# Shaping a Minibinder Against a Pentapeptide Repeat Protein

The starting design is a 90-residue minibinder that lays two helices and a loop across a pentapeptide repeat-containing protein from Eubacteriales. All structures and binding outcomes here come from computation, not measurement.

Target sequence: MNGCKGDGCDFSQSTFIASVLEKGTYCYGNFSNTLWKDSSIVQVKLCMAYLSDSKFKKLKFDQVDLTRAEFFHTSLKGVDLSGCLIEGITVSESFSELRGLKIDASQALDIALLLGVKI

Starting binder: SSRLLEELFAAIVAVDPEFSRGYADSAREFFAILQRPGDYSEAEVVGGLNFFKYLYDRYGSDDDARAAYDAVVGQLPEAVQRSIEELIAQ

Co-folded model of the target and the binder:
Amino acid sequence: MNGCKGDGCDFSQSTFIASVLEKGTYCYGNFSNTLWKDSSIVQVKLCMAYLSDSKFKKLKFDQVDLTRAEFFHTSLKGVDLSGCLIEGITVSESFSELRGLKIDASQALDIALLLGVKI
Amino acid sequence: SSRLLEELFAAIVAVDPEFSRGYADSAREFFAILQRPGDYSEAEVVGGLNFFKYLYDRYGSDDDARAAYDAVVGQLPEAVQRSIEELIAQ
Repeated sequence: MNGCKGDGCDFSQSTFIASVLEKGTYCYGNFSNTLWKDSSIVQVKLCMAYLSDSKFKKLKFDQVDLTRAEFFHTSLKGVDLSGCLIEGITVSESFSELRGLKIDASQALDIALLLGVKI
Repeated sequence: SSRLLEELFAAIVAVDPEFSRGYADSAREFFAILQRPGDYSEAEVVGGLNFFKYLYDRYGSDDDARAAYDAVVGQLPEAVQRSIEELIAQ
């Protein structure tokens, strides 16, 4: 999918195998309960998207706007979000989704604020 | 009303202790949006409908959470309630 205007669309419970989402917008989109395998999301807006209760098996994020996206009950182990916008993302109360997540050092403040650290 | 929302959050935490403060804040924001949908963009309103559909799907099978959920939704405009019901039924 390339350049789609999918804001507010419901893709819940979908499976994305060998899929590429590129240059589209899906802000407020429902991607809960999704399975992503060998897929890429490239230059996409997913601000305020619900990626909750999902499984990522080799999912690449490249220059994705994930501002305030929700990863509640979605493991980010092995995911690389460097180069993405991650301000205001949400996870579970235990922060278990963050274990094994790769970020760039410039994103450390976003993670600190998520954990409840004050500046 | 914020009291009904807090009762819903308490019911959810009882069955899902991972329910986070950030997620509760999202619920509060979307409830406010859905109380006055004409004051917000279509994307924001649909975002709220999607959020409440997600809460129903995840927690609606628990009797106490479902009762609290229904009380919260019952405070929304009738047109919004119908929109949520339609989204759930699809």

The binder's loop, D16 to S20, runs beside target F72, H73 and V91 to S94. Helix 2 crosses target E70, R68 and M48, while helix 3 stretches from target G8 and Y28 past Y50 to D53. Below, target residues are always identified as such, and all others belong to the binder. Each design makes one change to the working design, the best so far, which is initially the starting binder.

## The helices over target Y50, E70 and H73

The first design carries Y23F in helix 2, where the tyrosine lies against target E70 and F72 and hydrogen-bonds to that glutamate. It underperforms badly in silico, and no reliable pose emerges. Phenylalanine cannot make the hydrogen bond, but without a pose it is unclear whether that is the cause.

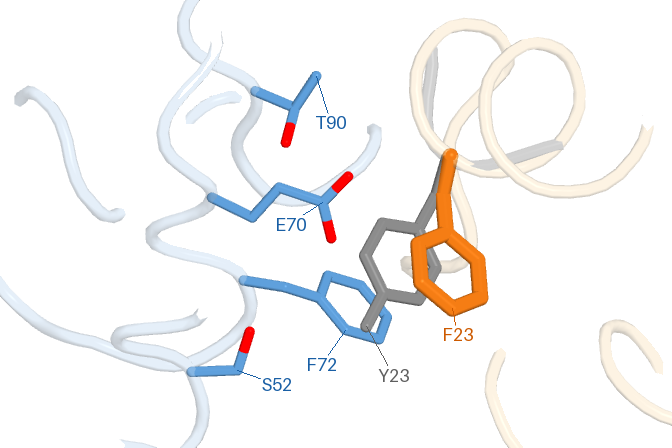
Y23F laid onto the earlier pose near target E70 and F72, with the old side chain gray, the new one orange and target residues blue. Throughout, dashed lines are the polar contacts of just the one model drawn; the text goes by what most predictions agree on, which may be fewer bonds.

In helix 3, F51I replaces a ring that rests on target Y50. The change is predicted to weaken binding greatly, leaving the binder's placement uncertain. A branched isoleucine may be unable to reproduce the broad contact between aromatic rings.

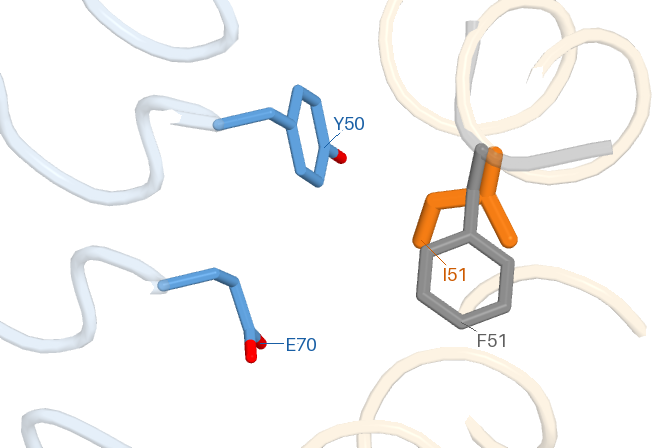
F51I beside target Y50 and E70.

R58H alters an arginine that forms a salt bridge with target D53 and a hydrogen bond with target H73. The calculation strongly disfavors it and settles on no dependable arrangement. Histidine is shorter and mostly neutral, so it probably lacks the reach and charge this site calls for.

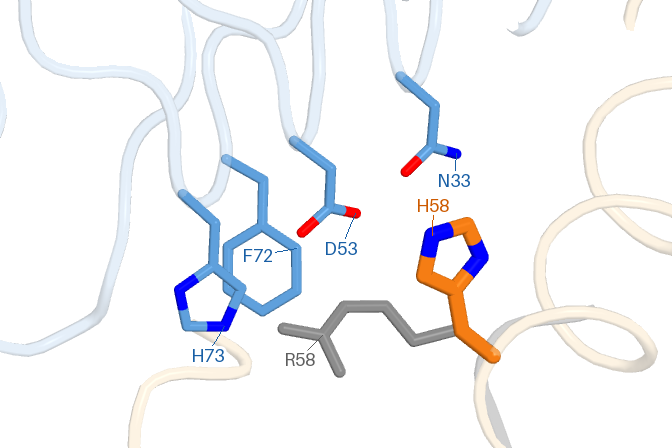
R58H superimposed on the earlier pose, with target D53, F72 and H73.

## The interface edges at target S94 and G8

E18Q removes a charge from the loop, where the glutamate touches target H73 and S92 and hydrogen-bonds to target E93 and S94. Predicted binding is essentially unchanged, and E18 stays. Glutamine gives up a bond to the backbone of target E93 but keeps the backbone-to-backbone pairing and the other contacts, suggesting that the charge matters little.

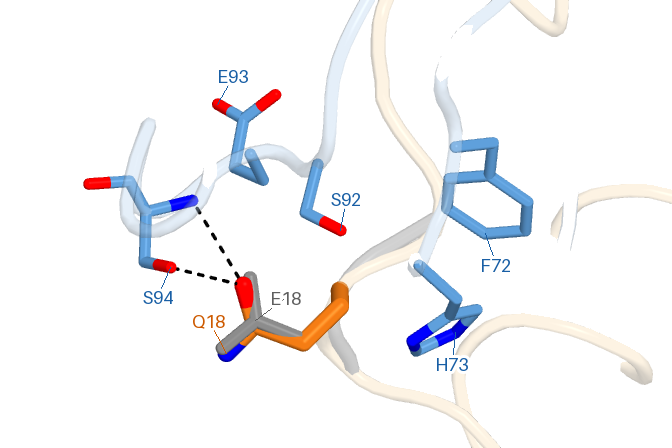
E18Q among target H73, S92, E93 and S94.

At the other edge, V46R lengthens a helix 3 side chain that sits against target G8. This design outperforms the starting binder in silico and becomes the working design. Arginine keeps the contact and adds a hydrogen bond to that glycine's backbone. Glycine leaves its backbone accessible, which likely suits a long hydrogen-bond donor, although the bond comes and goes between models.

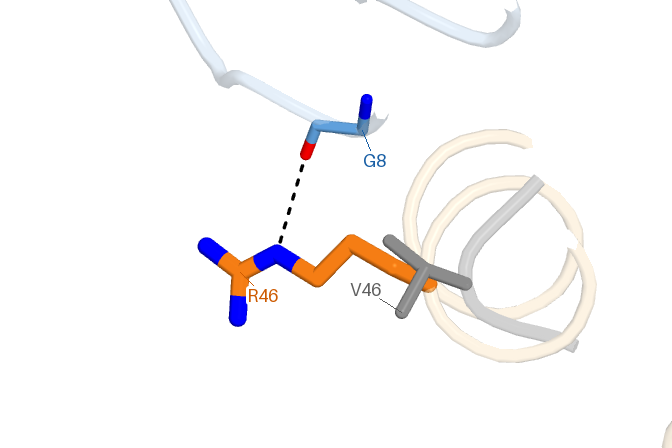
V46R next to target G8.

## Around target R68, E70 and F72

S26R exchanges a small helix 2 serine, hydrogen-bonded to target E70, for arginine. It is predicted to strengthen binding and is carried forward with V46R. The new side chain lies along target M48 and hydrogen-bonds to the backbone of target R68. These contacts apparently outweigh the cost of bringing positive charges close together.

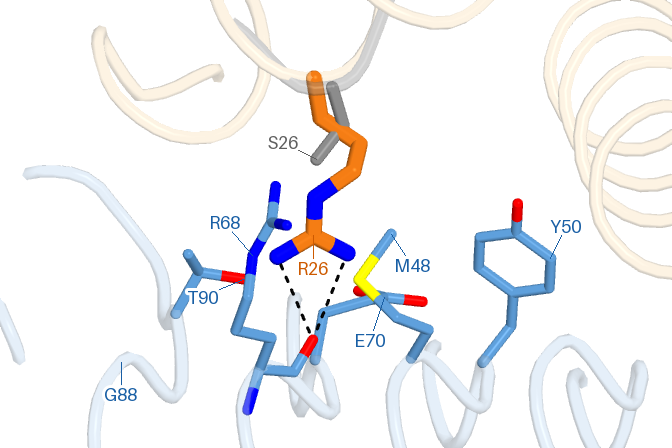
S26R with target M48, R68 and E70.

Y23D puts aspartate in place of the tyrosine that covers target E70 and F72. The result is a far poorer predicted binder. The ring's packing is gone, and Y54 also loses its packing against target D53 and F72. The new carboxylate sits near target E70, so repulsion probably compounds the lost surface.

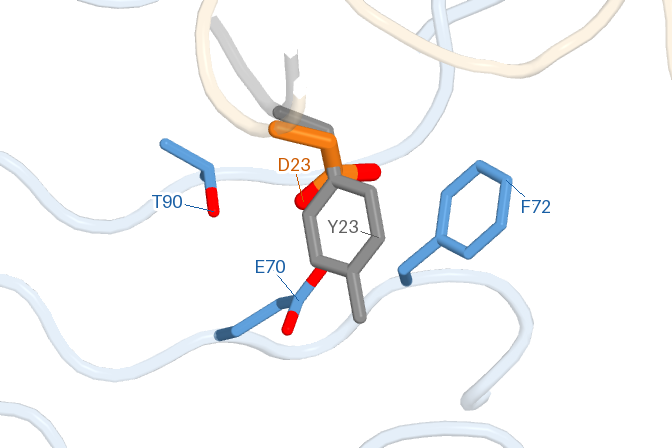
Y23D facing target E70, F72 and T90.

In the loop, F19D replaces a phenylalanine that leans on target F72. This design underperforms by a wide margin in silico and yields no trustworthy pose. A small charged group is presumably a poor partner for the target's nonpolar ring.

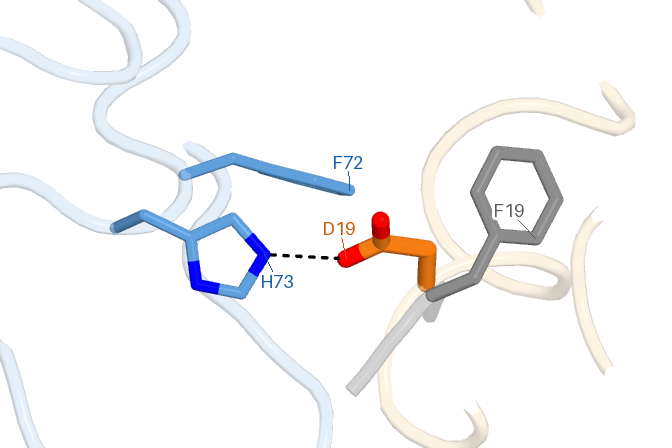
F19D near target F72 and H73.

R58N places a short amide where arginine spans target D53 and H73. The change is heavily disfavored by the calculation. Asparagine only grazes target N33 and D53, and E18 and S20 lose contacts with target E93. As with histidine, the likely problem is the loss of a long, positively charged side chain.

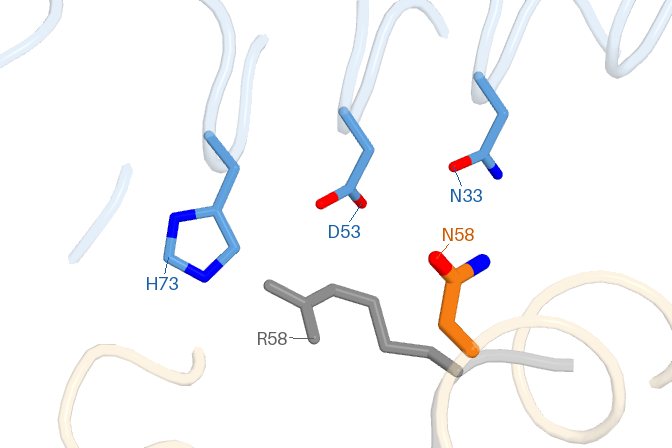
R58N alongside target N33, D53 and H73.

## The target Y28 patch and the V91 backbone

F30Y adds a hydroxyl to a helix 2 ring nestled among target Y28, M48 and Y50. The two versions perform about equally in silico, so F30 remains. Tyrosine gains a hydrogen bond to target Y50 but no longer touches target M48, which may be an even trade.

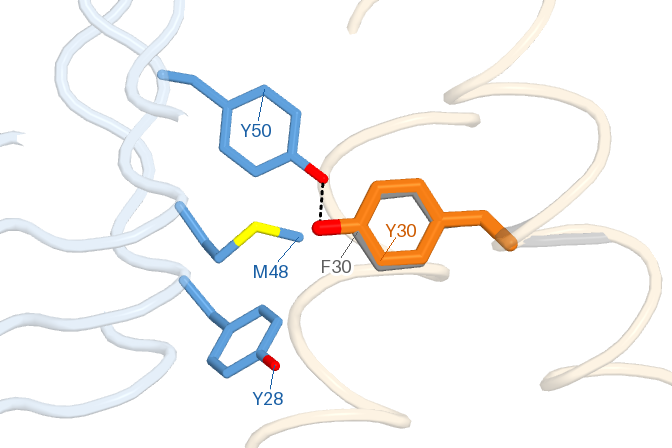
F30Y amid target Y28, M48 and Y50.

S20A takes the hydroxyl from a loop serine that hydrogen-bonds to the backbone of target V91 and touches target E93. This is a poorer predicted binder. Alanine makes only glancing contact there, suggesting that the serine's bond helps hold the loop against the target.

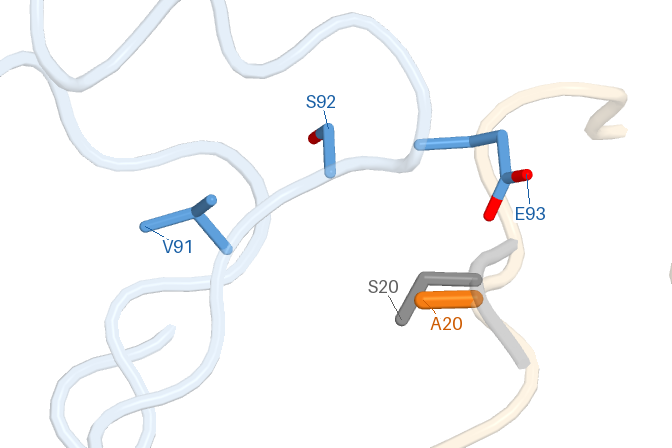
S20A beside target V91, S92 and E93.

E44F brings an aromatic ring to a helix 3 position where glutamate rests against target Y28. It is predicted to weaken binding sharply. Phenylalanine still touches that tyrosine, and R46 even gains a bond to the backbone of target D7, so the contacts do not explain the result.

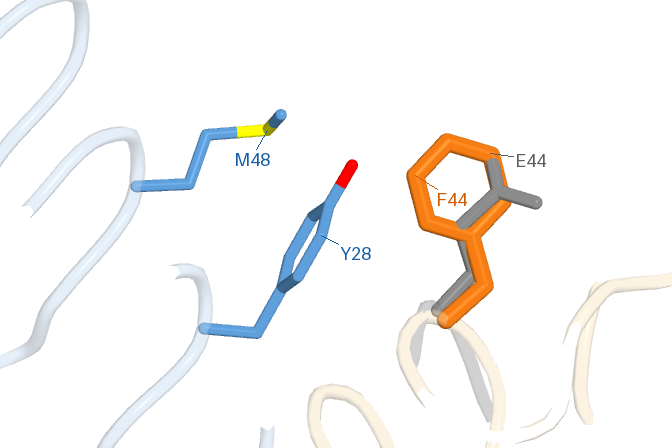
E44F with target Y28 and M48.

## Helix 3 between target D10 and F72

Y54N shrinks a tyrosine that contacts target S32, S52, D53 and F72 and hydrogen-bonds to the aspartate. The calculation favors the change, and it joins the working design. Asparagine hydrogen-bonds to target N30 and S32. Meanwhile, R58 trades its bond to target H73 for one to target S52 and a salt bridge with target E70, and F19 loses contact with target F72. A small amide may suit this polar patch while giving R58 room to move.

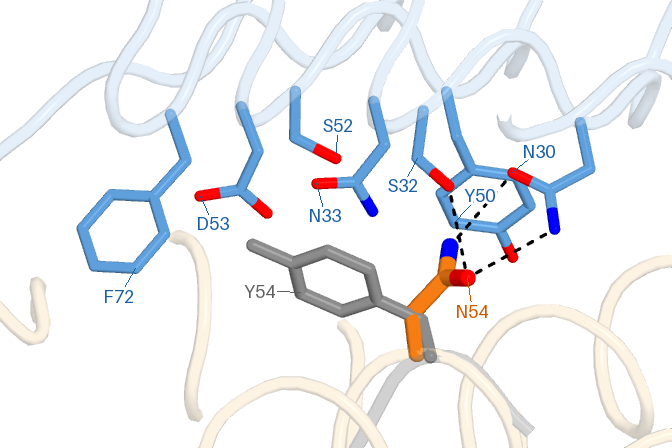
Y54N among target N30, S32, S52, D53 and F72.

Y59I changes a tyrosine that only brushes target F72. The design is a much poorer predicted binder. Isoleucine makes no consistent contact with the target, S20 loses its hold on target V91 and E93, and R26 leaves target M48. The tyrosine may support the binder's own shape and so position other residues.

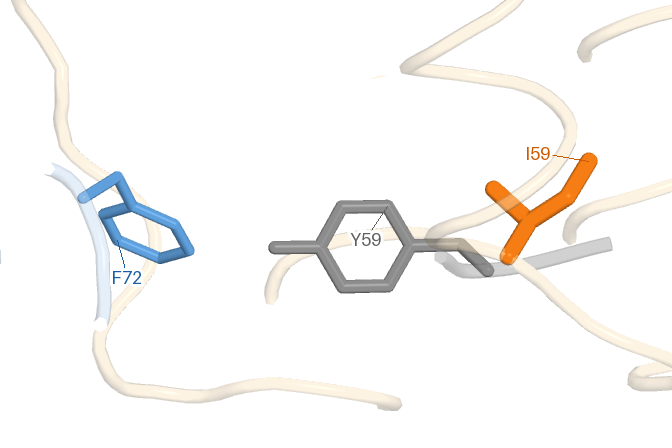
Y59I near target F72.

K53L substitutes leucine for a lysine that, in the working design, touches target D10 and hydrogen-bonds to target S12. In silico it underperforms severely. Leucine scarcely reaches target D10 and N30, and Q90 loses its bond to that aspartate. This acidic, polar patch probably prefers an amino group to a hydrocarbon.

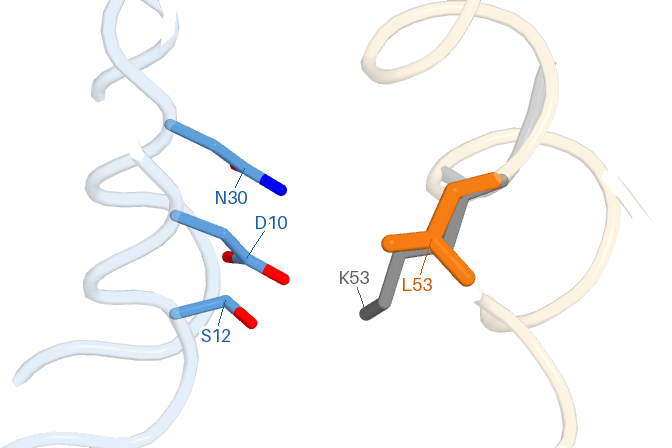
K53L opposite target D10, S12 and N30.

## The helices between target T90 and N30

R26V replaces the arginine that reaches target M48 and the backbone of target R68. A large loss of binding is predicted. Valine only skims target T90, while R46, K53 and R58 each lose a polar contact. Like serine, it seems too short for the site, and its branching may also suit the helix poorly.

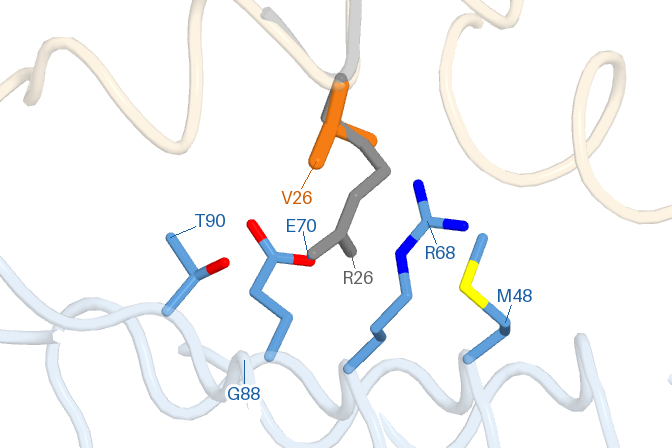
R26V with target M48, R68, E70 and T90.

Y23M swaps the ring lying on target E70 and F72 for a flexible, sulfur-containing chain. This is a better predicted binder, and the change is kept. Methionine preserves those contacts and extends to target T90. F19 returns to target F72, while R26 gains a salt bridge with target E70 and a bond to the backbone of target M48. Since phenylalanine fares poorly here in the starting binder, the benefit likely comes from an adaptable shape as well as nonpolar character.

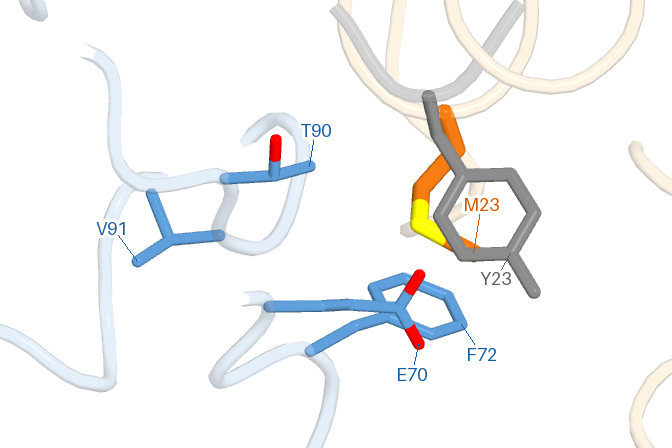
Y23M against target E70, F72 and T90.

N54D turns the amide bonded to target N30 and S32 into a carboxylate of similar size. It is strongly disfavored by the calculation. Aspartate instead engages target Y28 and R68, and D16, E18 and F19 lose their contacts around target F72 and H73, indicating a shifted binder. Negative charge may be unwelcome at the original site, close to target D53.

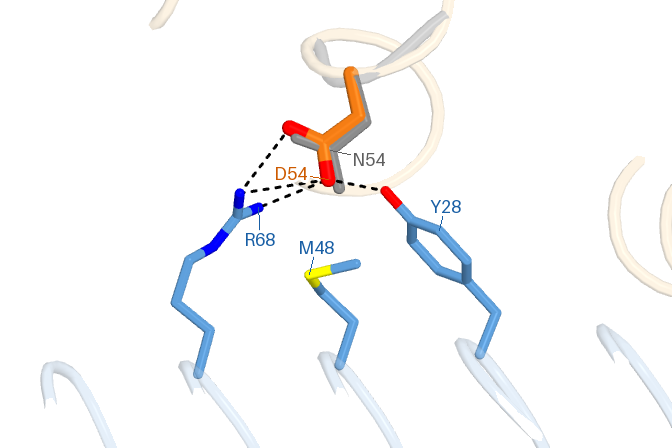
N54D with the earlier binder laid onto the new pose, near target Y28, M48 and R68.

M23D introduces an acid where methionine touches target E70, F72 and T90. It underperforms the working design in silico. Aspartate still meets target F72 but sits close to target E70, which loses its salt bridge with R26. F19 and F30 also lose packing. As with Y23D, repulsion from the glutamate is a plausible cause.

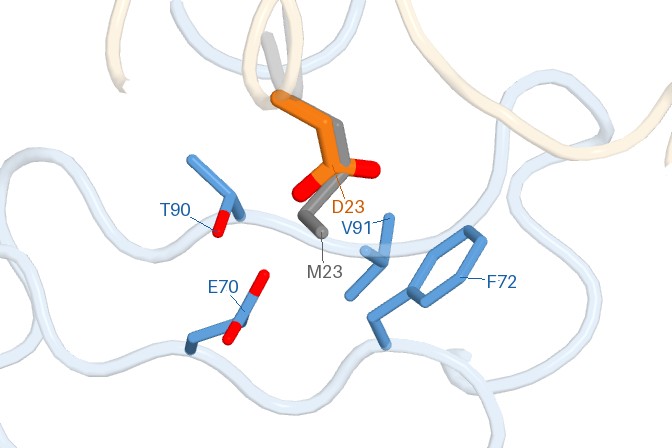
M23D beside target E70, F72 and T90.

## The whole interface

The best design overall combines Y23M/S26R/V46R/Y54N. It is a far better predicted binder than the starting design, and its interface is modelled with confidence.

Final binder: SSRLLEELFAAIVAVDPEFSRGMADRAREFFAILQRPGDYSEAEVRGGLNFFKNLYDRYGSDDDARAAYDAVVGQLPEAVQRSIEELIAQ

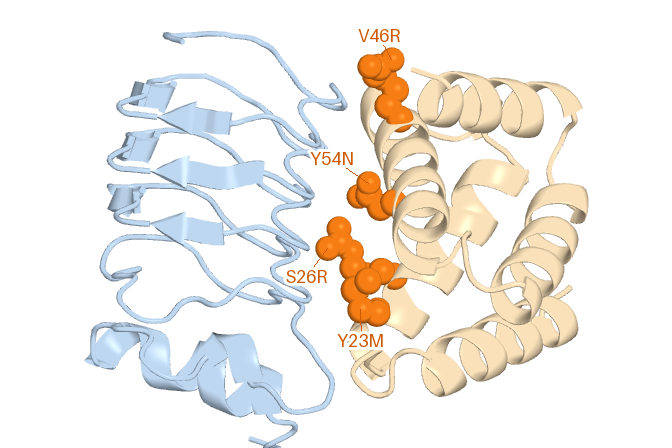
The final complex, with the target pale blue, the binder pale orange and the side chains of Y23M/S26R/V46R/Y54N as orange spheres.

The predictions favor nonpolar cover for the target's aromatic residues: F19 and a flexible M23 on target F72, F51 on target Y50, and phenylalanine or tyrosine at position 30 beside target Y28. Around these, they favor long, positive side chains, with R26 and R58 at target E70, R58 also at target D53, K53 at target D10, and R46 over target G8. Small, neutral hydrogen-bonding groups suit position 20, against the backbone of target V91, and position 54, against target N30 and S32. Position 18 pairs with the target's backbone as either glutamate or glutamine.

The calculations argue against aspartate at positions 19, 23 and 54, phenylalanine at 23, and shorter, uncharged residues at 26, 53 and 58. They also favor keeping E44 and Y59, whose replacements cost far more predicted binding than their modest contacts would suggest.